# Nanobody substitutions against a DUF2218 domain-containing protein

The target is a DUF2218 domain-containing protein from Microbacteriaceae.

Target sequence: MLALTATVRPTDSSLPLVLLRERLHRFEHVPVAPNRTMVLIQGVGRVLVRDEVTTLRLDAVARYEDMLDTIRAVITKEVAGSVLPESRDGLTLTWERPHTVPVELR

Starting nanobody, numbered sequentially along the chain: QVQLQESGGGLVQAGGSLRLSCAASGSILDVYFMTWYRQAPGKQREWVATMLPSGLKNYASSVEGRFTLSRDNAKNTVYLQMNSLKPEDTAVYYCNLRTSSRDYWGQGTQVTVSS

Co-folded model of the target and the binder:
């Protein structure tokens, strides 16, 4: 199991973060806890979405690097699509390789 | 707007082969995945196969080695070659196309495998 973690923060208002959550819910998903949703990408991997008031943390897991790279590309495009054209409201997206994964992904 | 049309289903004896097609009728920009699902009567929809943007193909364990994805970019069509068919492969097969903003589904094509 390979993993990547995204941290998404608003630069100004929280509107782009709300839009991002709505876009992620267009994928197959199930709630797994308060403020935690499992996004399922059949044949690719899974993304645990952790809603932390002023941030979203996205923990992606997949079997192979190509699959994980695909999830990274998908999330990157969904983040970009959550920012309105010509708006000062934006999102920052950072990626890291986690040492451990949340228990929901094991 | 994109519409998907599945074709190639039918009745076949166990051990036989079919090739399903999923043809897109509109411009496909930013395609993330092309996926096949199937659903037998009274059962939940089951994932069958996914084609990634890299061209990597992934299959459910129940069909791996028997089913093969391919794509004809000139025709905007994805194919599912199904070999060594078994009665348990009997289902309606659905094509799914995921883009950044939308999820497109075909109407399905019936595959019936007789023993």

All structures and outcomes here were computed, and none was measured by experiment.

## Trial 1: Asp30Tyr and Ser100Ala

The binder's Asp30, in CDR1, had no stable contact with the target, while Ser100, in CDR3, hydrogen-bonded through its backbone to target Arg23. Under Asp30Tyr and Ser100Ala, predicted affinity went down, and the starting design was kept.

The variant could not be placed reliably on the target. Alanine retains the backbone groups of serine, so the old contacts do not explain the decline.

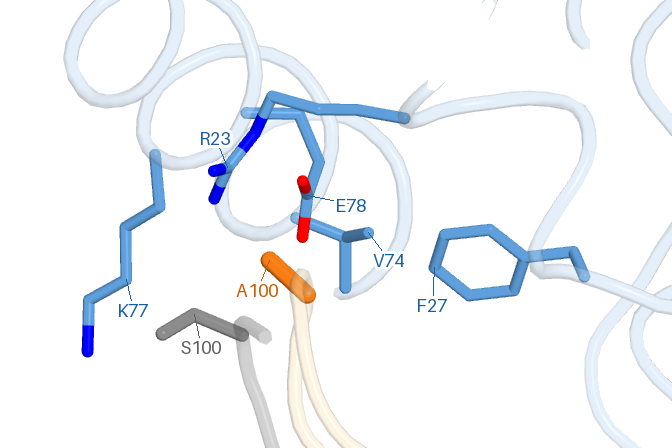
Ser100Ala overlaid on the earlier pose near target Arg23, Phe27 and Lys77, with the old side chain gray, the new one orange and target residues blue. In every panel, a dashed line is a polar contact in that particular model; a bond that most other predictions lack is treated as absent in the text.

## Trial 2: Tyr32Ile, Arg98Leu and Arg102Gly

In CDR1, Tyr32 lay against target Phe27, Val74 and Lys77 and hydrogen-bonded to Glu78. In CDR3, Arg98 touched target Arg26 and Phe27 and bonded to the Arg26 backbone, while Arg102 had no lasting contact. Set against the starting design, the triple variant was predicted to bind far more strongly, and it became the best design so far.

Ile32 now met target Ala73 and Lys77, Leu98 met Phe27 and Lys77, and Gly102 grazed Lys77. The binder's Leu52 lost target Val44 but, along with Ser54, gained Asp66. Removing arginines near the positively charged Arg26 and Lys77 may have relieved repulsion, although no substitution can be credited alone.

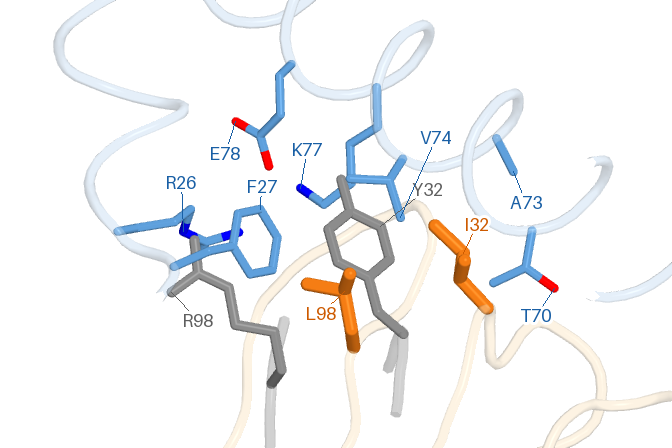
Tyr32Ile and Arg98Leu with target Arg26, Phe27, Ala73, Val74, Lys77 and Glu78.

## Trial 3: Phe33Met

The binder's Phe33, in CDR1, rested on target Ile41, Val44, Thr70 and Val74, a largely nonpolar patch formed by strand and helix residues. Changing it to methionine tightened the predicted hold, and the substitution was carried forward.

Met33 kept Ile41, Val44 and Thr70 and reached Phe27 in place of Val74. Elsewhere, binder Asn96 gained a hydrogen bond to target Arg26, and binder Thr50 lost contact with Gly43. A flexible hydrophobic chain probably followed this surface better than a rigid ring.

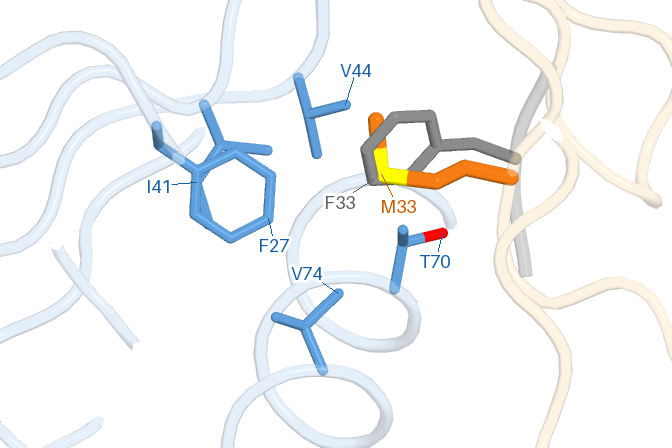
Phe33Met among target Phe27, Ile41, Val44, Thr70 and Val74.

## Trial 4: Gly102Gln and Asp103Ser

In CDR3 of the best design so far, Gly102 grazed target Lys77 and Asp103 formed a salt bridge with target Arg26. Under Gly102Gln and Asp103Ser, computed affinity fell sharply, and both were dropped.

The new residues only brushed Lys77. The salt bridge disappeared, as did the bond from binder Asn96 to Arg26 and the contacts of Met33 with target Thr70 and Leu98 with target Val74. Losing the charged partner for Arg26 was a likely cause, though Gln102 may have contributed.

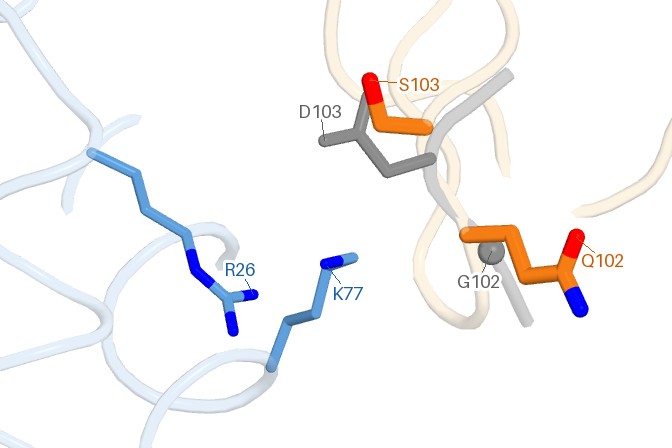
Gly102Gln and Asp103Ser beside target Arg26 and Lys77.

## Trial 5: Thr50Leu

Thr50, in CDR2, hydrogen-bonded to the backbone of Gln42 in a target loop. Compared with the best design so far, the Thr50Leu variant had far inferior predicted binding and was set aside.

Leu50 touched target Gly43 but had no hydroxyl for the hydrogen bond. Binder Leu56 gained target Asp66, while Asn58 lost its packing against Gly43, Asn96 its bond to Arg26 and Leu98 its contact with Val74. A small polar residue seemed to suit this exposed backbone better than a larger nonpolar one.

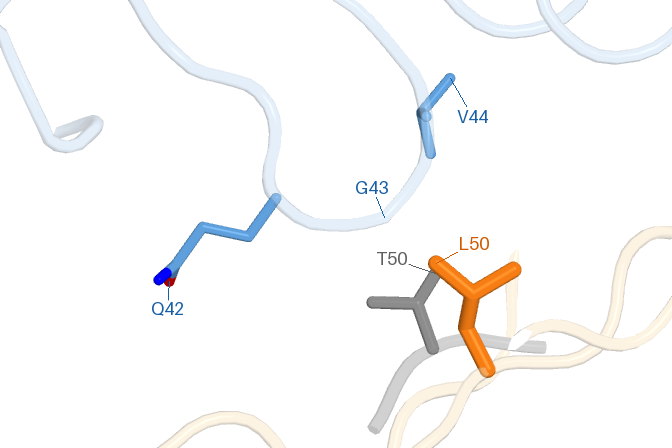
Thr50Leu next to target Gln42, Gly43 and Val44.

## Trial 6: Leu98Trp

The binder's Leu98, in CDR3, sat against Val74 and Lys77 on a target helix. With tryptophan in its place, the modelled hold was much looser, so leucine stayed.

Trp98 touched target Phe27 and Glu78 as well as Val74 and Lys77. However, binder Ile32 lost Lys77 and Asn96 lost its bond to Arg26. The large ring probably displaced its neighbors, showing how one residue can touch more of the target while the whole interface suffers.

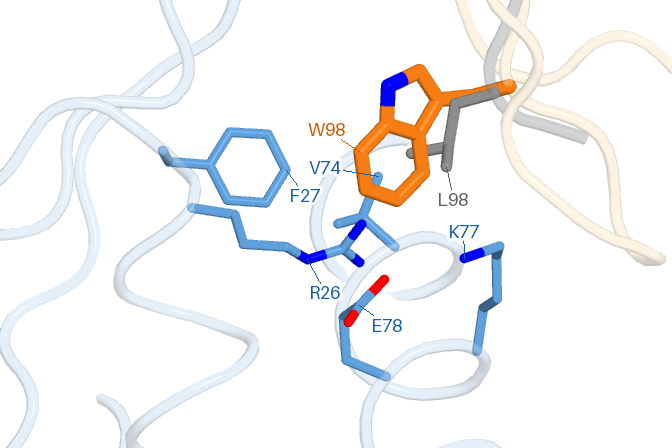
Leu98Trp with target Arg26, Phe27, Val74, Lys77 and Glu78.

## Trial 7: Leu52Gly, Gly102Asp and Asp103Tyr

Leu52, in CDR2, covered target Asp66, Met67 and Thr70. In CDR3, Gly102 skimmed target Lys77 and Asp103 paired with Arg26. Under Leu52Gly, Gly102Asp and Asp103Tyr, predicted affinity dropped steeply, and none was retained.

No dependable binding arrangement emerged. Glycine removed a hydrophobic side chain and tyrosine removed the salt-bridging charge, and either might have been costly. Moving the aspartate to position 102 apparently did not compensate.

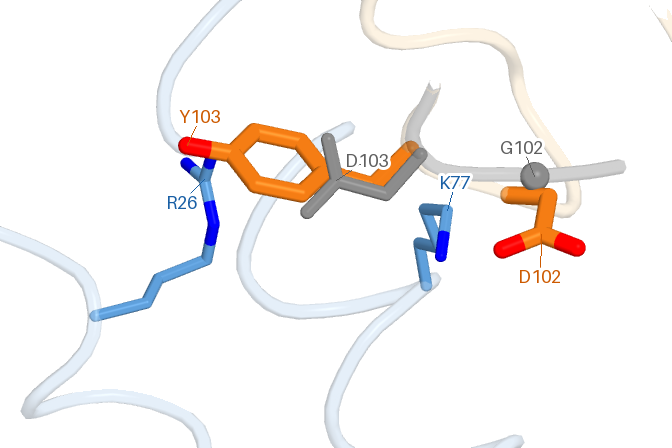
Gly102Asp and Asp103Tyr overlaid on the earlier pose near target Arg26 and Lys77.

## Trial 8: Ile32Phe, Leu52Ile and Ser54Phe

Ile32, in CDR1, touched target Ala73 and Lys77. In CDR2, Leu52 lay on target Asp66, Met67 and Thr70, and Ser54 hydrogen-bonded to Asp66. Against the best design so far, this variant's computed binding was much weaker, and it was discarded.

Its position on the target was uncertain. Phe54 could not reproduce the serine's side-chain hydrogen bond, and either new ring might have crowded the helix, but the individual effects could not be separated.

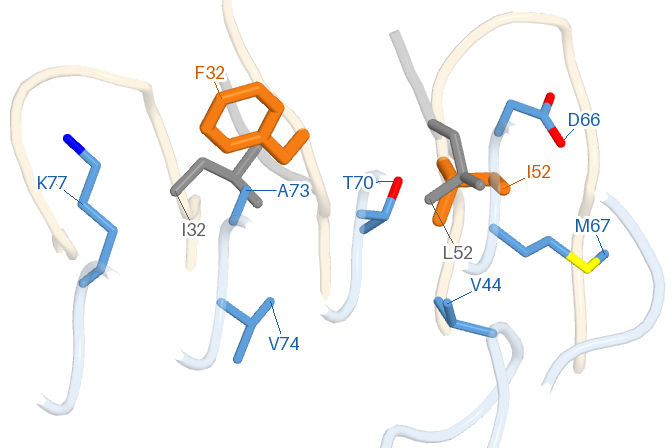
Ile32Phe and Leu52Ile with target Asp66, Met67, Thr70, Ala73 and Lys77.

## Trial 9: Ile32Trp, Ser54Arg and Asp103Phe

The binder's Ile32 met target Ala73 and Lys77, Ser54 bonded to target Asp66, and Asp103 paired with target Arg26. Replacing them with tryptophan, arginine and phenylalanine, respectively, greatly loosened the predicted hold. The best design so far was unchanged.

The complex could not be modelled with confidence. Arginine might in principle pair with Asp66, but any such benefit was obscured in a variant that also added bulk at position 32 and removed the charge at 103.

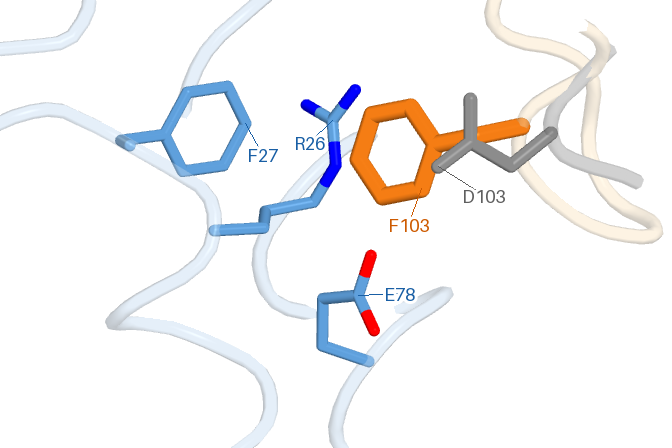
Asp103Phe overlaid on the earlier pose beside target Arg26, Phe27 and Glu78.

## Trial 10: Asp103Phe

This trial changed only the binder's Asp103, the salt-bridge partner of target Arg26. Under Asp103Phe, predicted affinity went down by a large margin, and aspartate was kept.

Phe103 lay against target Arg26 and Phe27, but the binder shifted. Ile32 lost target Ala73, Met33 lost Thr70, and Asn96 lost its bond to Arg26. This isolated substitution suggested that the charge pair helped position the whole binder, a role that aromatic packing did not fill.

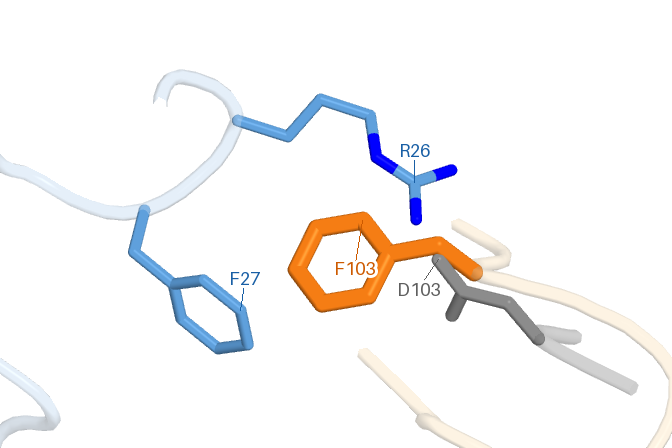
Asp103Phe against target Arg26 and Phe27.

## Trial 11: Thr50Leu and Leu56Tyr

In CDR2, Thr50 bonded to the backbone of target Gln42 and Leu56 rested on target Met67. The double variant was set against the best design so far, and its predicted binding was far inferior. It was not carried forward.

No trustworthy placement was found. Thr50Leu had already been very damaging alone, so this trial said little about Tyr56 except that it provided no rescue.

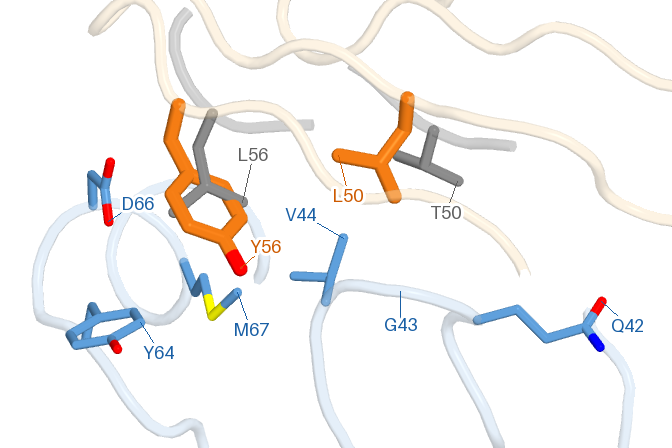
Thr50Leu and Leu56Tyr with target Gln42, Gly43, Tyr64, Asp66 and Met67.

## Trial 12: Thr50Tyr, Thr99Arg and Gly102Pro

The binder's Thr50 bonded to the target's Gln42 backbone, while Thr99 and Gly102, in CDR3, only brushed target Lys77. With Thr50Tyr, Thr99Arg and Gly102Pro, the computed hold was far looser, and all were rejected.

The model gave no reliable complex. Tyrosine has a hydroxyl, but probably holds it too far out to replace threonine's. Arginine could also have repelled Lys77, and proline could have distorted CDR3.

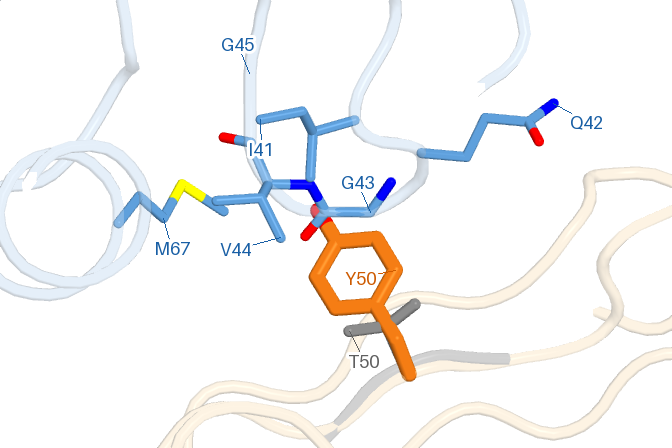
Thr50Tyr overlaid on the earlier pose near target Ile41, Gln42, Gly43, Val44 and Met67.

## Trial 13: Leu56Val, Asn58Phe and Asn96Gln

In CDR2, Leu56 touched target Met67 and Asn58 hydrogen-bonded to the backbone of target Gly43. In CDR3, Asn96 bonded to target Arg26. Under Leu56Val, Asn58Phe and Asn96Gln, expected affinity declined greatly, and the original residues stayed.

How the variant would sit remained unresolved. Phenylalanine lacks asparagine's hydrogen-bonding amide, glutamine holds that amide farther out, and valine has less reach than leucine. Any of these could have mattered.

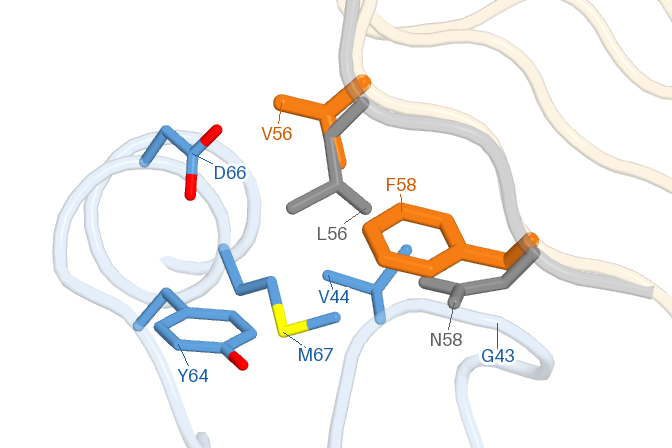
Leu56Val and Asn58Phe overlaid on the earlier pose near target Gly43, Val44, Tyr64, Asp66 and Met67.

## Trial 14: Asn96Trp and Asp103Gln

Both CDR3 residues engaged target Arg26, Asn96 by a hydrogen bond and Asp103 by a salt bridge. Relative to the best design so far, the variant with Trp96 and Gln103 was predicted to bind much more weakly and was abandoned.

It could not be confidently positioned. Glutamine is polar but neutral, and tryptophan is bulky, so the pair probably left Arg26 without a suitable partner.

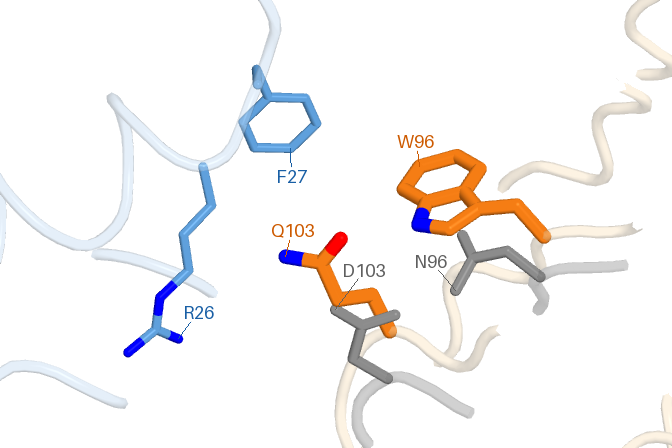
Asn96Trp and Asp103Gln beside target Arg26 and Phe27.

## Trial 15: Leu98Gln

The binder's Leu98 made nonpolar contact with target Val74 and Lys77. Exchanging it for the similarly sized glutamine loosened the predicted hold, and leucine was retained.

Gln98 touched target Phe27 and hydrogen-bonded to Lys77, while binder Ile32 gained Val74. However, both Asn96 and Asp103 lost their bonds to target Arg26, a loss the new hydrogen bond apparently did not repay. Together with Leu98Trp, this suggested a preference for a medium-sized hydrophobic residue.

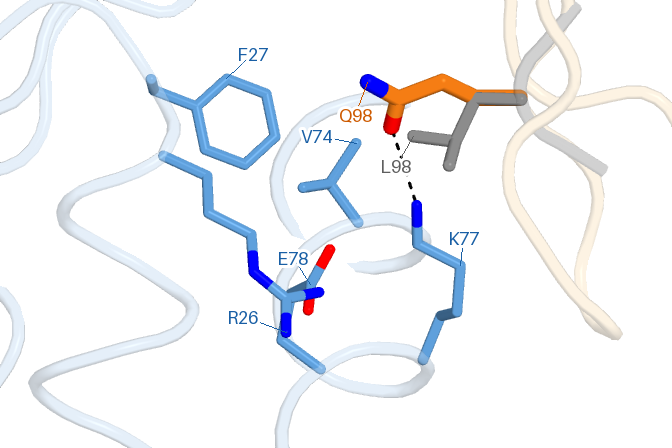
Leu98Gln with target Arg26, Phe27, Val74, Lys77 and Glu78.

## Trial 16: Met33Glu, Thr50Met and Leu56Phe

Met33, in CDR1, nestled among target Phe27, Ile41, Val44 and Thr70. In CDR2, Thr50 bonded to the target's Gln42 backbone and Leu56 touched Met67. Under Met33Glu, Thr50Met and Leu56Phe, modelled affinity fell a long way, and none was adopted.

No convincing complex resulted. Burying a charge in a nonpolar patch is usually costly, and methionine lacks threonine's hydroxyl. Either could explain the outcome, leaving the effect of Phe56 unknown.

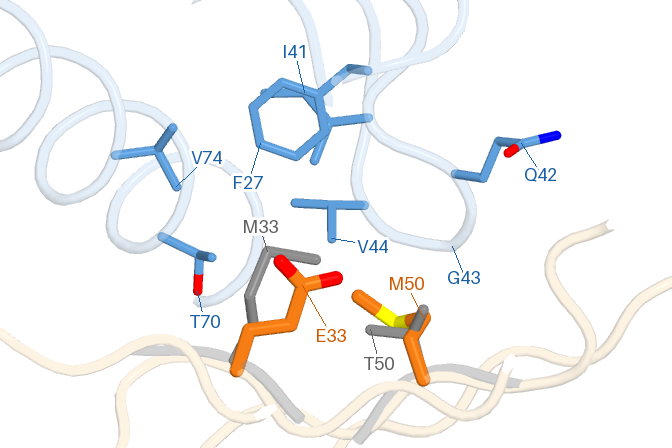
Met33Glu and Thr50Met overlaid on the earlier pose near target Phe27, Ile41, Gln42, Val44 and Thr70.

## Trial 17: Leu52Ile and Leu56Arg

In CDR2, Leu52 lay on target Asp66, Met67 and Thr70, and Leu56 touched Met67. Set against the best design so far, the variant with Ile52 and Arg56 had superior predicted binding, and both substitutions were kept.

Ile52 preserved leucine's contacts. Arg56 kept Met67, reached Tyr64 and formed a salt bridge with Asp66, while binder Met33 regained target Val74. The new charge pair was a plausible source of the gain, though Leu56Arg was never tested alone. The tolerance of Ile52 here suggested that the phenylalanines had caused the decline in trial 8.

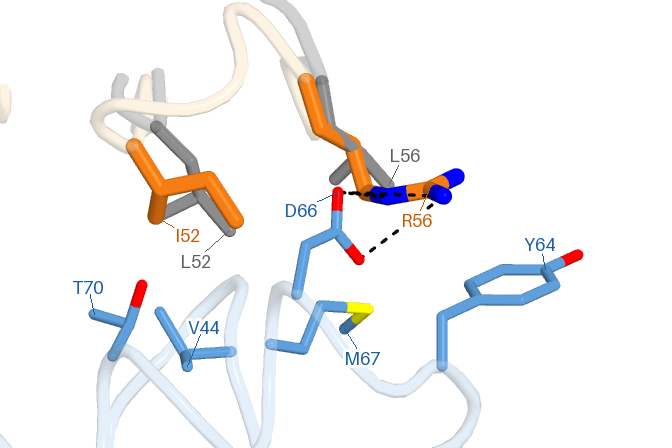
Leu52Ile and Leu56Arg with target Tyr64, Asp66, Met67 and Thr70.

## The final design

The best design overall carried Tyr32Ile, Phe33Met, Leu52Ile, Leu56Arg, Arg98Leu and Arg102Gly. Its interface was modelled with confidence, and it was predicted to bind far better than the starting nanobody.

Final sequence: QVQLQESGGGLVQAGGSLRLSCAASGSILDVIMMTWYRQAPGKQREWVATMIPSGRKNYASSVEGRFTLSRDNAKNTVYLQMNSLKPEDTAVYYCNLLTSSGDYWGQGTQVTVSS

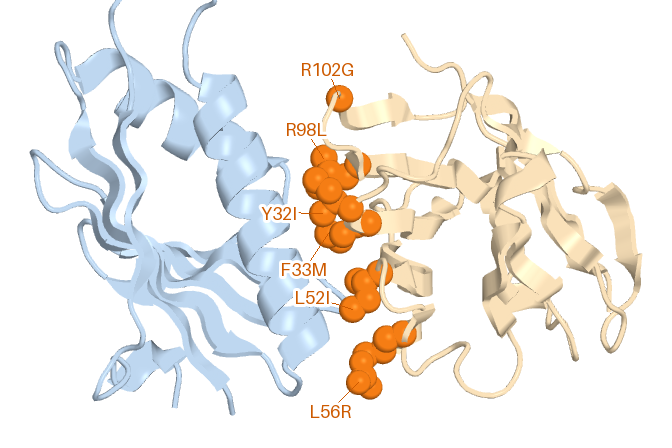
The final complex, with the target pale blue, the binder pale orange and the side chains that differ from the start as orange spheres.

## What this target wants from a binder

The predictions favored medium-sized, nonaromatic hydrophobic residues on the target's nonpolar surface. Binder Met33 covered target Phe27, Ile41, Val44, Thr70 and Val74. Along the adjoining helix, Ile52 met Asp66, Met67 and Thr70, Ile32 met Ala73 and Lys77, and Leu98 met Val74 and Lys77.

Around this core, they favored complementary charges and short polar side chains. Binder Asp103 and Asn96 held target Arg26, while Arg56 and Ser54 engaged target Asp66. Binder Thr50 and Asn58 bonded to the backbone of the target's Gln42–Gly43 loop, which framework Trp47 also touched.

The clearest changes to avoid, each tested alone, were phenylalanine in place of the charge at 103, leucine in place of threonine at 50, and tryptophan or glutamine at 98. Every variant that introduced an aromatic ring was predicted to bind more weakly, although most carried other substitutions too. Overall, the predictions favored added contacts only when the binder's pairing with target Arg26 survived.